Researcher: The target is an outer membrane protein beta-barrel domain-containing protein from an unclassified Marinomonas.

Target sequence: MKALVLPRFKSLLLGAVSGFFCLSFSVTAQAEGTFLSIDEVETETGFYQPDFLLELGYGPDMSHVEIGMDFQKEQSMGFAGLYFSRTEYDMTASETATMTAIGIRGLKYSSPINDTVGADLHLGINQTKAGSYERTGIEFALSFYESFNESTSMIIGFSFRPEFLAFDWNEGVITESGYELGINHQFSPQLNLFAKYYYENLWQDNFTSDRINDGAMLGVNYLF

Starting minibinder: DDKDDLADAIEEFLKDLLKAFRKELKKELEKDDDDDKHKVKIIMLQMEIFIVKLFLKQRFGIDV

Computed backbone of the complex, before any changes:
Amino acid sequence: MKALVLPRFKSLLLGAVSGFFCLSFSVTAQAEGTFLSIDEVETETGFYQPDFLLELGYGPDMSHVEIGMDFQKEQSMGFAGLYFSRTEYDMTASETATMTAIGIRGLKYSSPINDTVGADLHLGINQTKAGSYERTGIEFALSFYESFNESTSMIIGFSFRPEFLAFDWNEGVITESGYELGINHQFSPQLNLFAKYYYENLWQDNFTSDRINDGAMLGVNYLF
Amino acid sequence: DDKDDLADAIEEFLKDLLKAFRKELKKELEKDDDDDKHKVKIIMLQMEIFIVKLFLKQRFGIDV
């Protein structure tokens, strides 16, 4: 089998893209090992099983709203359900980029007591509009939570919206992508506040990137 | 109830999606193509498979 040829990269531009995806892949692989070594998380003391999710985010150049409806079959911590989201980014003084999505979300916060890494998963259909650029297709997002203490954790995340999973074709595009780094503070099983730095861009076929938006934001996630 | 029916439908959808991504990955790996876009597509498919597997494992208790 000649699979060994496929992971080799030699160009400078390939190196930059490879570095990006290798970092993302390494984080993803480490998280898989953690989750595969940690079986189904048992019910925590002080359990709250939500029916709905509301998430709001605001920054100088962005706003975000997300709502969800839980569909978990078995008793487990966190939220698992349908989501609908809308995000707006300022691109220029008068131009706005928008991302609207519907899909399934799984959210589980970290637990230092149970030595559990948290995860936030989005899988859905997204529409991005930025100037003359439009894309409708499948979106993926994955963030991890790593506890500093019982109530506070670090957030590291990434997202991508590949053109090969788009329903409306755009020539010269490989994927949209996003990164986030942040802090989450849990005030109660229902109420979490977070602050993030985010970076959203579009990767072209020539492996150059077009910035959509980046900045700081604050947010709240409420499970009820 | 309707909530249980929805969860079952989503579980089935995720299983089918995983099979589709694995099929697409196999197809890409069999291509005789050394282009950098092809390599990136393989990496993204691997990440997509990981995400779907993680969702099935963590939220539905399914090890695939």

Modeller: All structures and outcomes here are computed predictions, not measurements.

Researcher: What happens with phenylalanine 55 to isoleucine, in the binder's second helix?

Modeller: Phe55 rests against the target's Ile104, Arg105, Gly106 and Leu121. Predicted binding is greatly reduced, so the starting design remains the baseline. The mutant cannot be placed on the target with confidence. Isoleucine is shorter and branches near the backbone, so it may fail to reach across this patch.

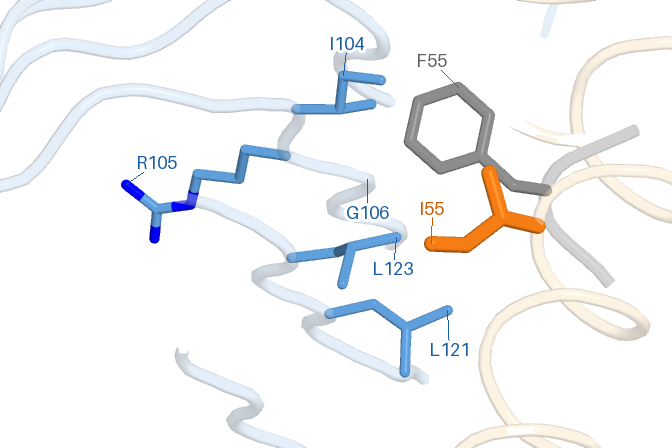
Phenylalanine 55 to isoleucine, with the old side chain gray, the new one orange and target residues, including Ile104 and Leu121, blue. Here and below, any dashes link polar atoms that lie close in one sampled model; the text counts only contacts that most of the models share.

Researcher: And glutamate 11 to methionine together with methionine 47 to serine?

Modeller: Glu11, in the first helix, grazes the target's Lys73, while Met47, in the second, meets its Phe158 and Phe160. The pair scores below the baseline and is dropped. Met11 finds no lasting partner, and Ser47 touches target Phe20 and Phe160. A small polar serine may suit these rings poorly, but neither replacement is tested alone.

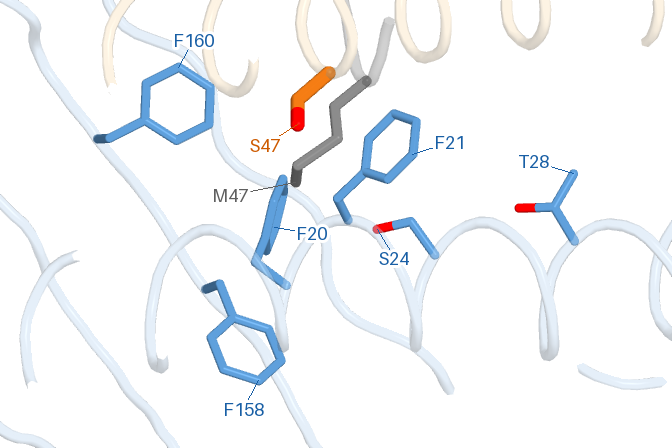
Methionine 47 to serine, with target Phe20, Phe158 and Phe160.

Researcher: What about isoleucine 10 to valine?

Modeller: Ile10 lies in the first helix against target Phe71 and Ile104. Predicted binding is improved, and this mutant becomes the baseline. Val10 keeps both partners, so the contacts don't explain the gain, though a slightly smaller hydrophobic group may fit more easily.

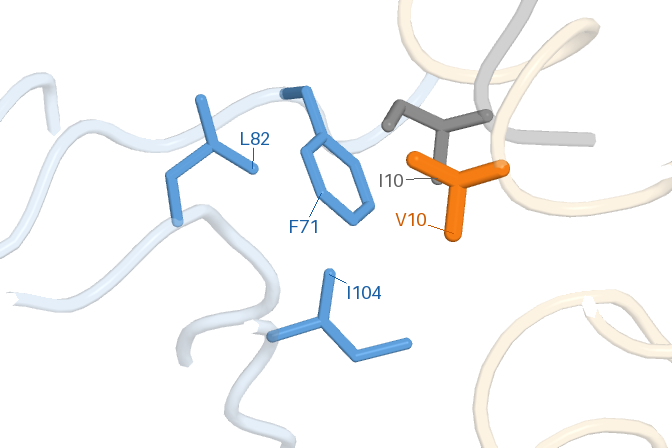
Isoleucine 10 to valine, with target Phe71, Leu82 and Ile104.

Researcher: How does glutamate 48 to methionine fare?

Modeller: Glu48, in the second helix, sits among the target's Phe140, Phe160 and Phe164. Predicted binding is essentially unchanged, and glutamate stays. Met48 touches the same rings and adds target Leu165. Side-chain length may matter more here than charge.

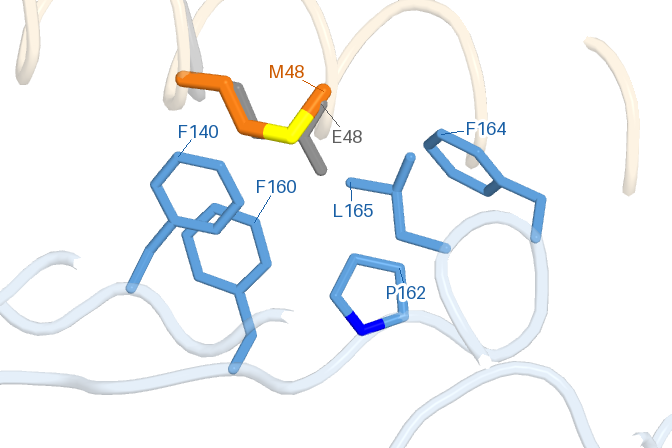
Glutamate 48 to methionine, with target Phe140, Phe160, Phe164 and Leu165.

Researcher: And phenylalanine 50 to glutamate, in the same helix?

Modeller: Phe50 leans on target Leu142. This mutant scores below the baseline and is set aside. Glu50 touches target Phe25 instead, while the binder's Met47 and Gln58 pick up target Phe21 and Phe35, respectively. Those additions probably cannot offset swapping a ring for a charge in hydrophobic surroundings.

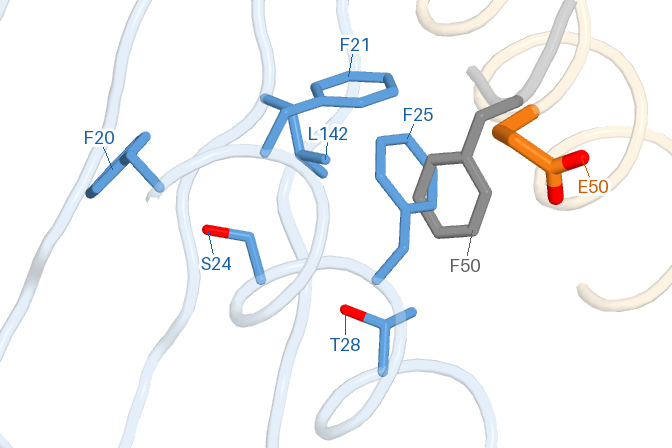
Phenylalanine 50 to glutamate, with target Phe25, Thr28 and Leu142.

Researcher: What does arginine 59 to methionine do?

Modeller: Near the end of the second helix, Arg59 hydrogen bonds to the target's Gln72 and the backbone of its Met77, Phe79 and Leu107, and touches its Ala80 and Gly106. The mutant scores above the baseline and replaces it. Met59 gives up those bonds and settles against target Phe71 and Ala80. Contacts also shift at binder Phe55 and Lys3, the latter trading its salt bridge with target Asp70 for a backbone hydrogen bond. Burying arginine's charge may have cost more than its bonds repaid.

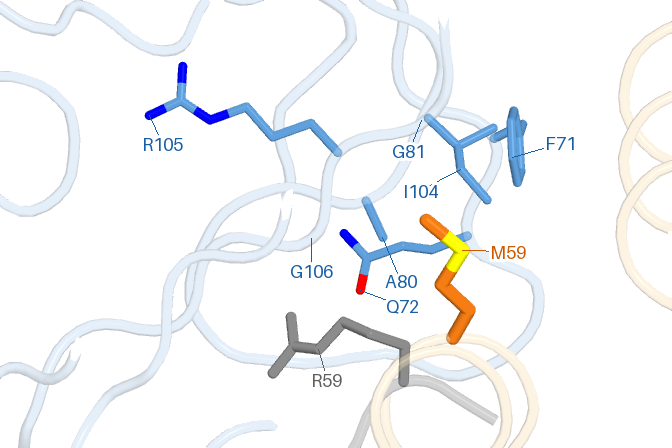
Arginine 59 to methionine, with target Phe71, Gln72 and Ala80.

Researcher: What about nearby lysine 57 to aspartate?

Modeller: Lys57 lies against target Leu36. The replacement leaves predicted binding about unchanged and is not kept. Asp57 only brushes that leucine, while binder Asp4 gains target Lys73 and binder Gln58 gains target Ser76 and Met77. Tolerating a reversal suggests that the charge at 57 matters little.

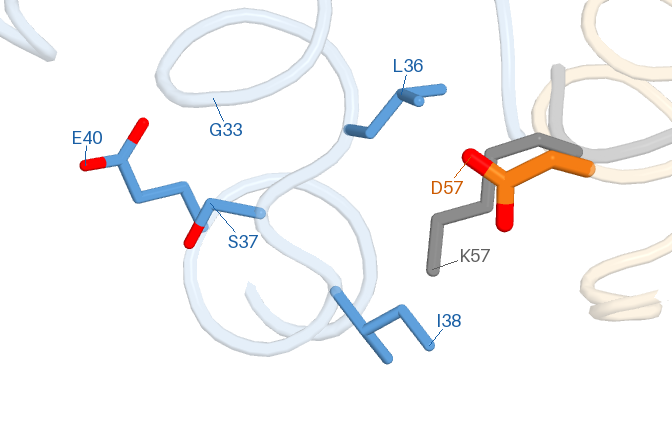
Lysine 57 to aspartate, with target Leu36, Ser37 and Glu40.

Researcher: And methionine 44 to glutamine together with phenylalanine 55 to methionine?

Modeller: Both are in the second helix. Met44 touches target Phe160, Pro162, Phe164 and Thr175, and Phe55 now touches target Ile104, Arg105, Leu121, His122 and Leu123. Predicted binding is improved, and both replacements join the baseline. Gln44 stays against the two rings and hydrogen bonds to target Thr175, while Met55 keeps target Ile104, Leu121 and Leu123. The new bond may help, and flexible methionine may reach where isoleucine could not, but the credit cannot be divided.

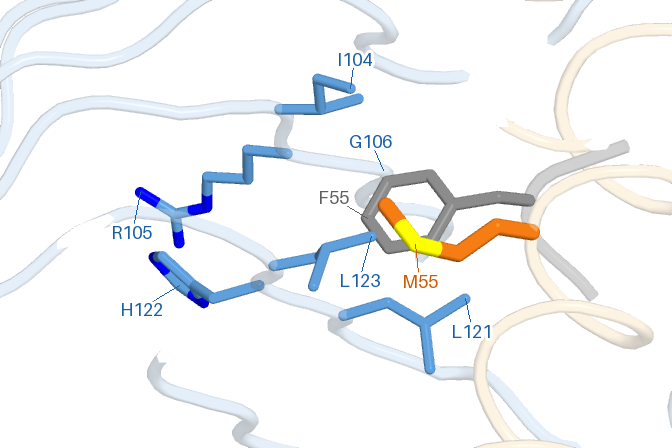
Phenylalanine 55 to methionine, with target Ile104, Leu121 and Leu123.

Researcher: How about leucine 6 to isoleucine?

Modeller: From the first helix, Leu6 contacts target Phe71 and Leu82. The mutant scores about level with the baseline, so leucine stays. Ile6 retains only the phenylalanine, which suggests that the contact with target Leu82 is dispensable.

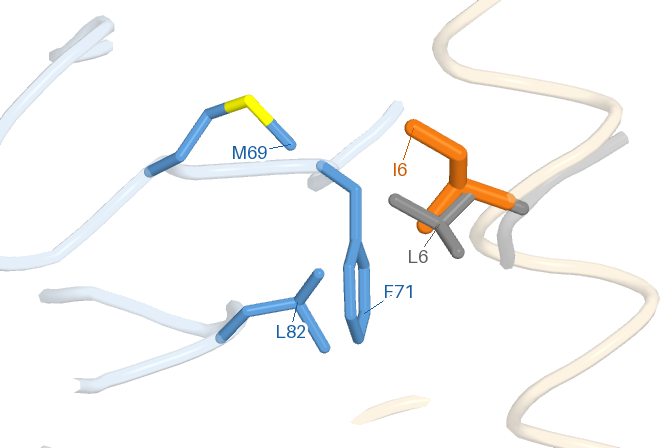
Leucine 6 to isoleucine, with target Met69, Phe71 and Leu82.

Researcher: And valine 64 to alanine?

Modeller: Val64 ends the binder's tail and has no stable contact with the target. Predicted binding is effectively unchanged, and the baseline stands. Ala64 is equally unengaged, probably explaining the small effect, although binder Met47 picks up target Ser24.

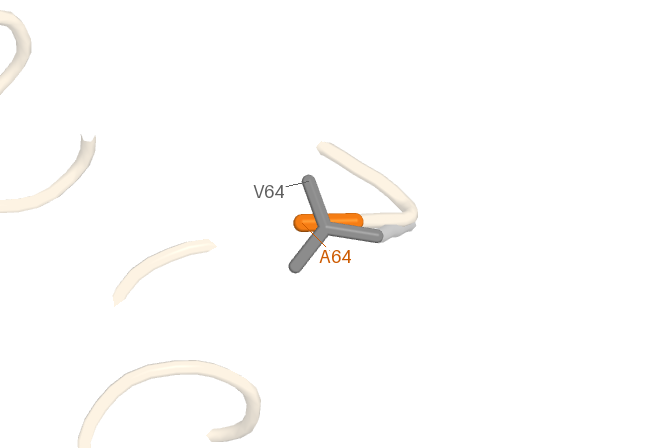
Valine 64 to alanine, with no target residue close enough to draw.

Researcher: What happens with glutamate 48 to aspartate?

Modeller: In this baseline, Glu48 lies against target Phe140 and Phe160. Predicted binding is sharply reduced, so glutamate is retained. Asp48 reaches only the first ring. Binder Met47, Phe50 and Lys57 lose target Phe21, Thr28 and Leu36, respectively, though binder Gln44 gains target Pro162. Since methionine is tolerated here, length is the likely issue: aspartate is one carbon shorter, offering the rings less nonpolar surface and perhaps holding its charge too close to them.

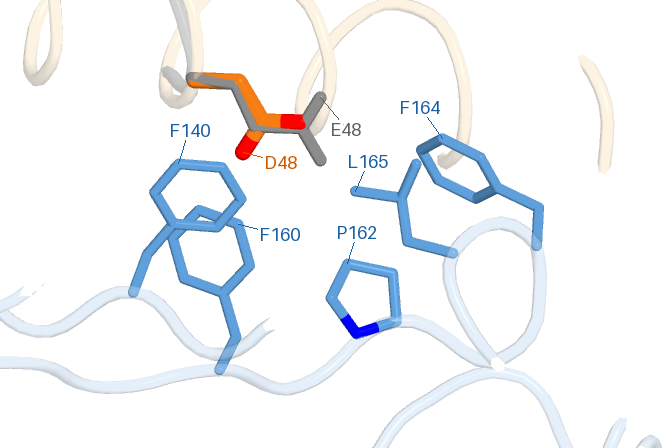
Glutamate 48 to aspartate, with target Phe140, Phe160 and Phe164.

Researcher: What about glycine 61 to tryptophan?

Modeller: Gly61 sits in the loop after the second helix, without a regular target partner. The mutant scores far below the baseline and is discarded. Trp61 reaches target Glu40, while binder Met47 loses target Phe21. These changes hardly explain so large a drop. Glycine may permit a backbone turn that tryptophan resists, or the large ring may crowd the site.

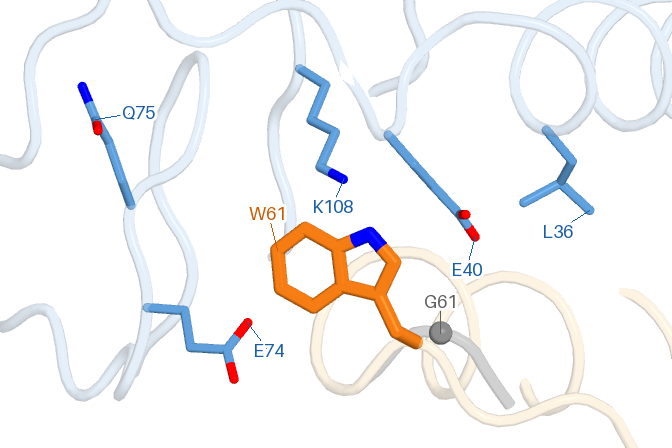
Glycine 61 to tryptophan, with target Leu36, Glu40 and Lys108.

Researcher: How does aspartate 4 to glutamate fare?

Modeller: Asp4, early in the first helix, skims target Lys73. Predicted binding is about unchanged, and aspartate stays. Glu4 makes the same glancing contact, and binder Phe50 loses target Phe25. With the charge conserved at a peripheral position, extra length seems to add little.

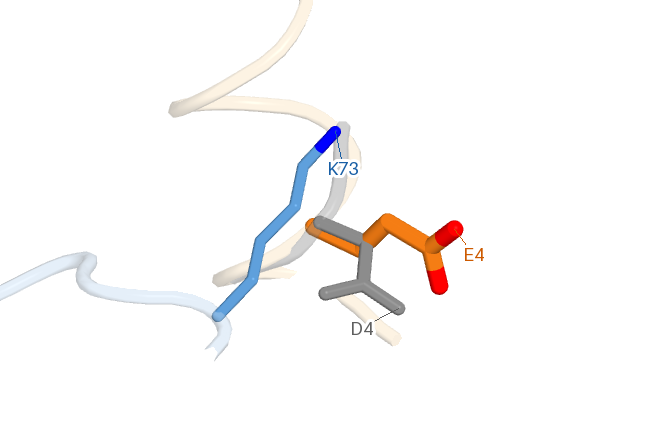
Aspartate 4 to glutamate, with target Lys73.

Researcher: And lysine 57 to leucine?

Modeller: Lys57 now rests on target Glu32 and Leu36. This mutant scores roughly even with the baseline and is not carried forward. Leu57 keeps only the leucine contact, and binder Gln58 gains target Leu121. Positive, negative and hydrophobic residues all fare similarly at 57, so it probably contributes little.

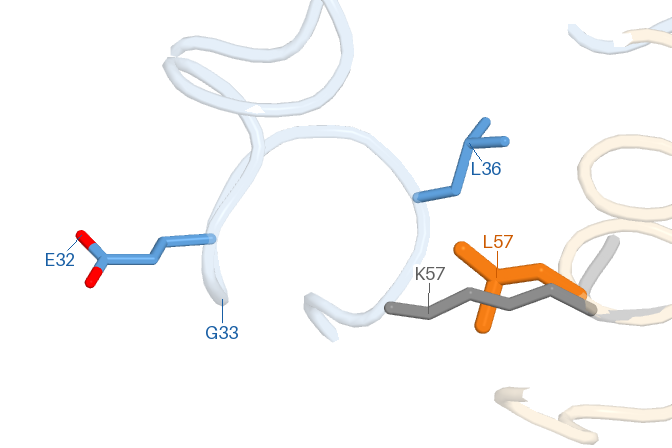
Lysine 57 to leucine, with target Glu32, Gly33 and Leu36.

Researcher: What does alanine 7 to valine do?

Modeller: Ala7, in the first helix, faces target Phe71 and Lys73. Predicted binding is greatly reduced, and the baseline keeps alanine. No reliable bound arrangement emerges for the mutant. Valine's two extra methyl groups may not fit where the helix approaches the target, and valine also favors helices less.

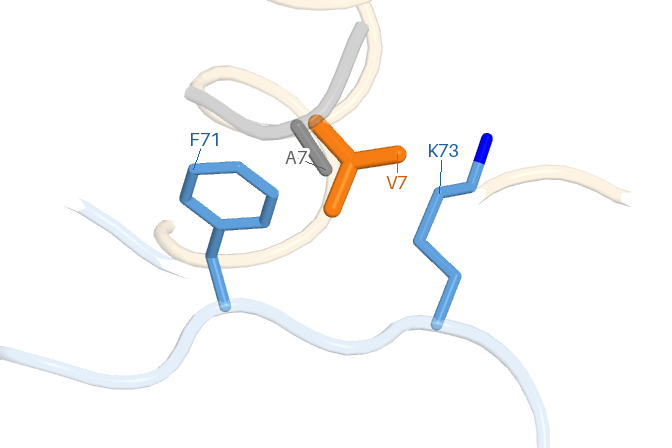
Alanine 7 to valine, laid onto the baseline's pose, with target Phe71 and Lys73.

Researcher: Which design is best overall?

Modeller: It combines isoleucine 10 to valine, methionine 44 to glutamine, phenylalanine 55 to methionine and arginine 59 to methionine. It scores far above the starting design, with a confidently predicted interface.

Final sequence: DDKDDLADAVEEFLKDLLKAFRKELKKELEKDDDDDKHKVKIIQLQMEIFIVKLMLKQMFGIDV

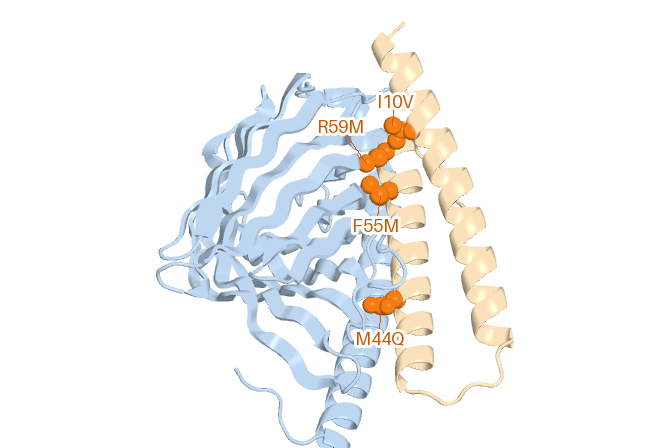
The final complex, with the target pale blue, the binder pale orange and side chains that differ from the start as orange spheres.

Researcher: What does this target want from a binder?

Modeller: The predictions favor two helices presenting a largely hydrophobic face. On the first, they favor compact side chains against target Phe71: alanine at 7, and valine at 10, which also meets target Ile104. Nearby, binder Lys3 and Asp8 form salt bridges with target Asp51 and Lys73, though their importance is untested.

On the second, they favor the reach of glutamate or methionine at 48 against target Phe140 and Phe160, phenylalanine over an acid at 50 beside target Leu142, and methionine over arginine at 59 beside target Ala80. Glutamine at 44, bonding to target Thr175, and methionine at 55, against target Ile104, Leu121 and Leu123, are favored as a pair.

Binder positions 4, 6, 57 and 64 tolerate the replacements tried. The predictions disfavor serine at 47 combined with methionine at 11, and weigh most heavily against valine at 7, aspartate at 48, isoleucine at 55 and tryptophan in place of the loop's Gly61.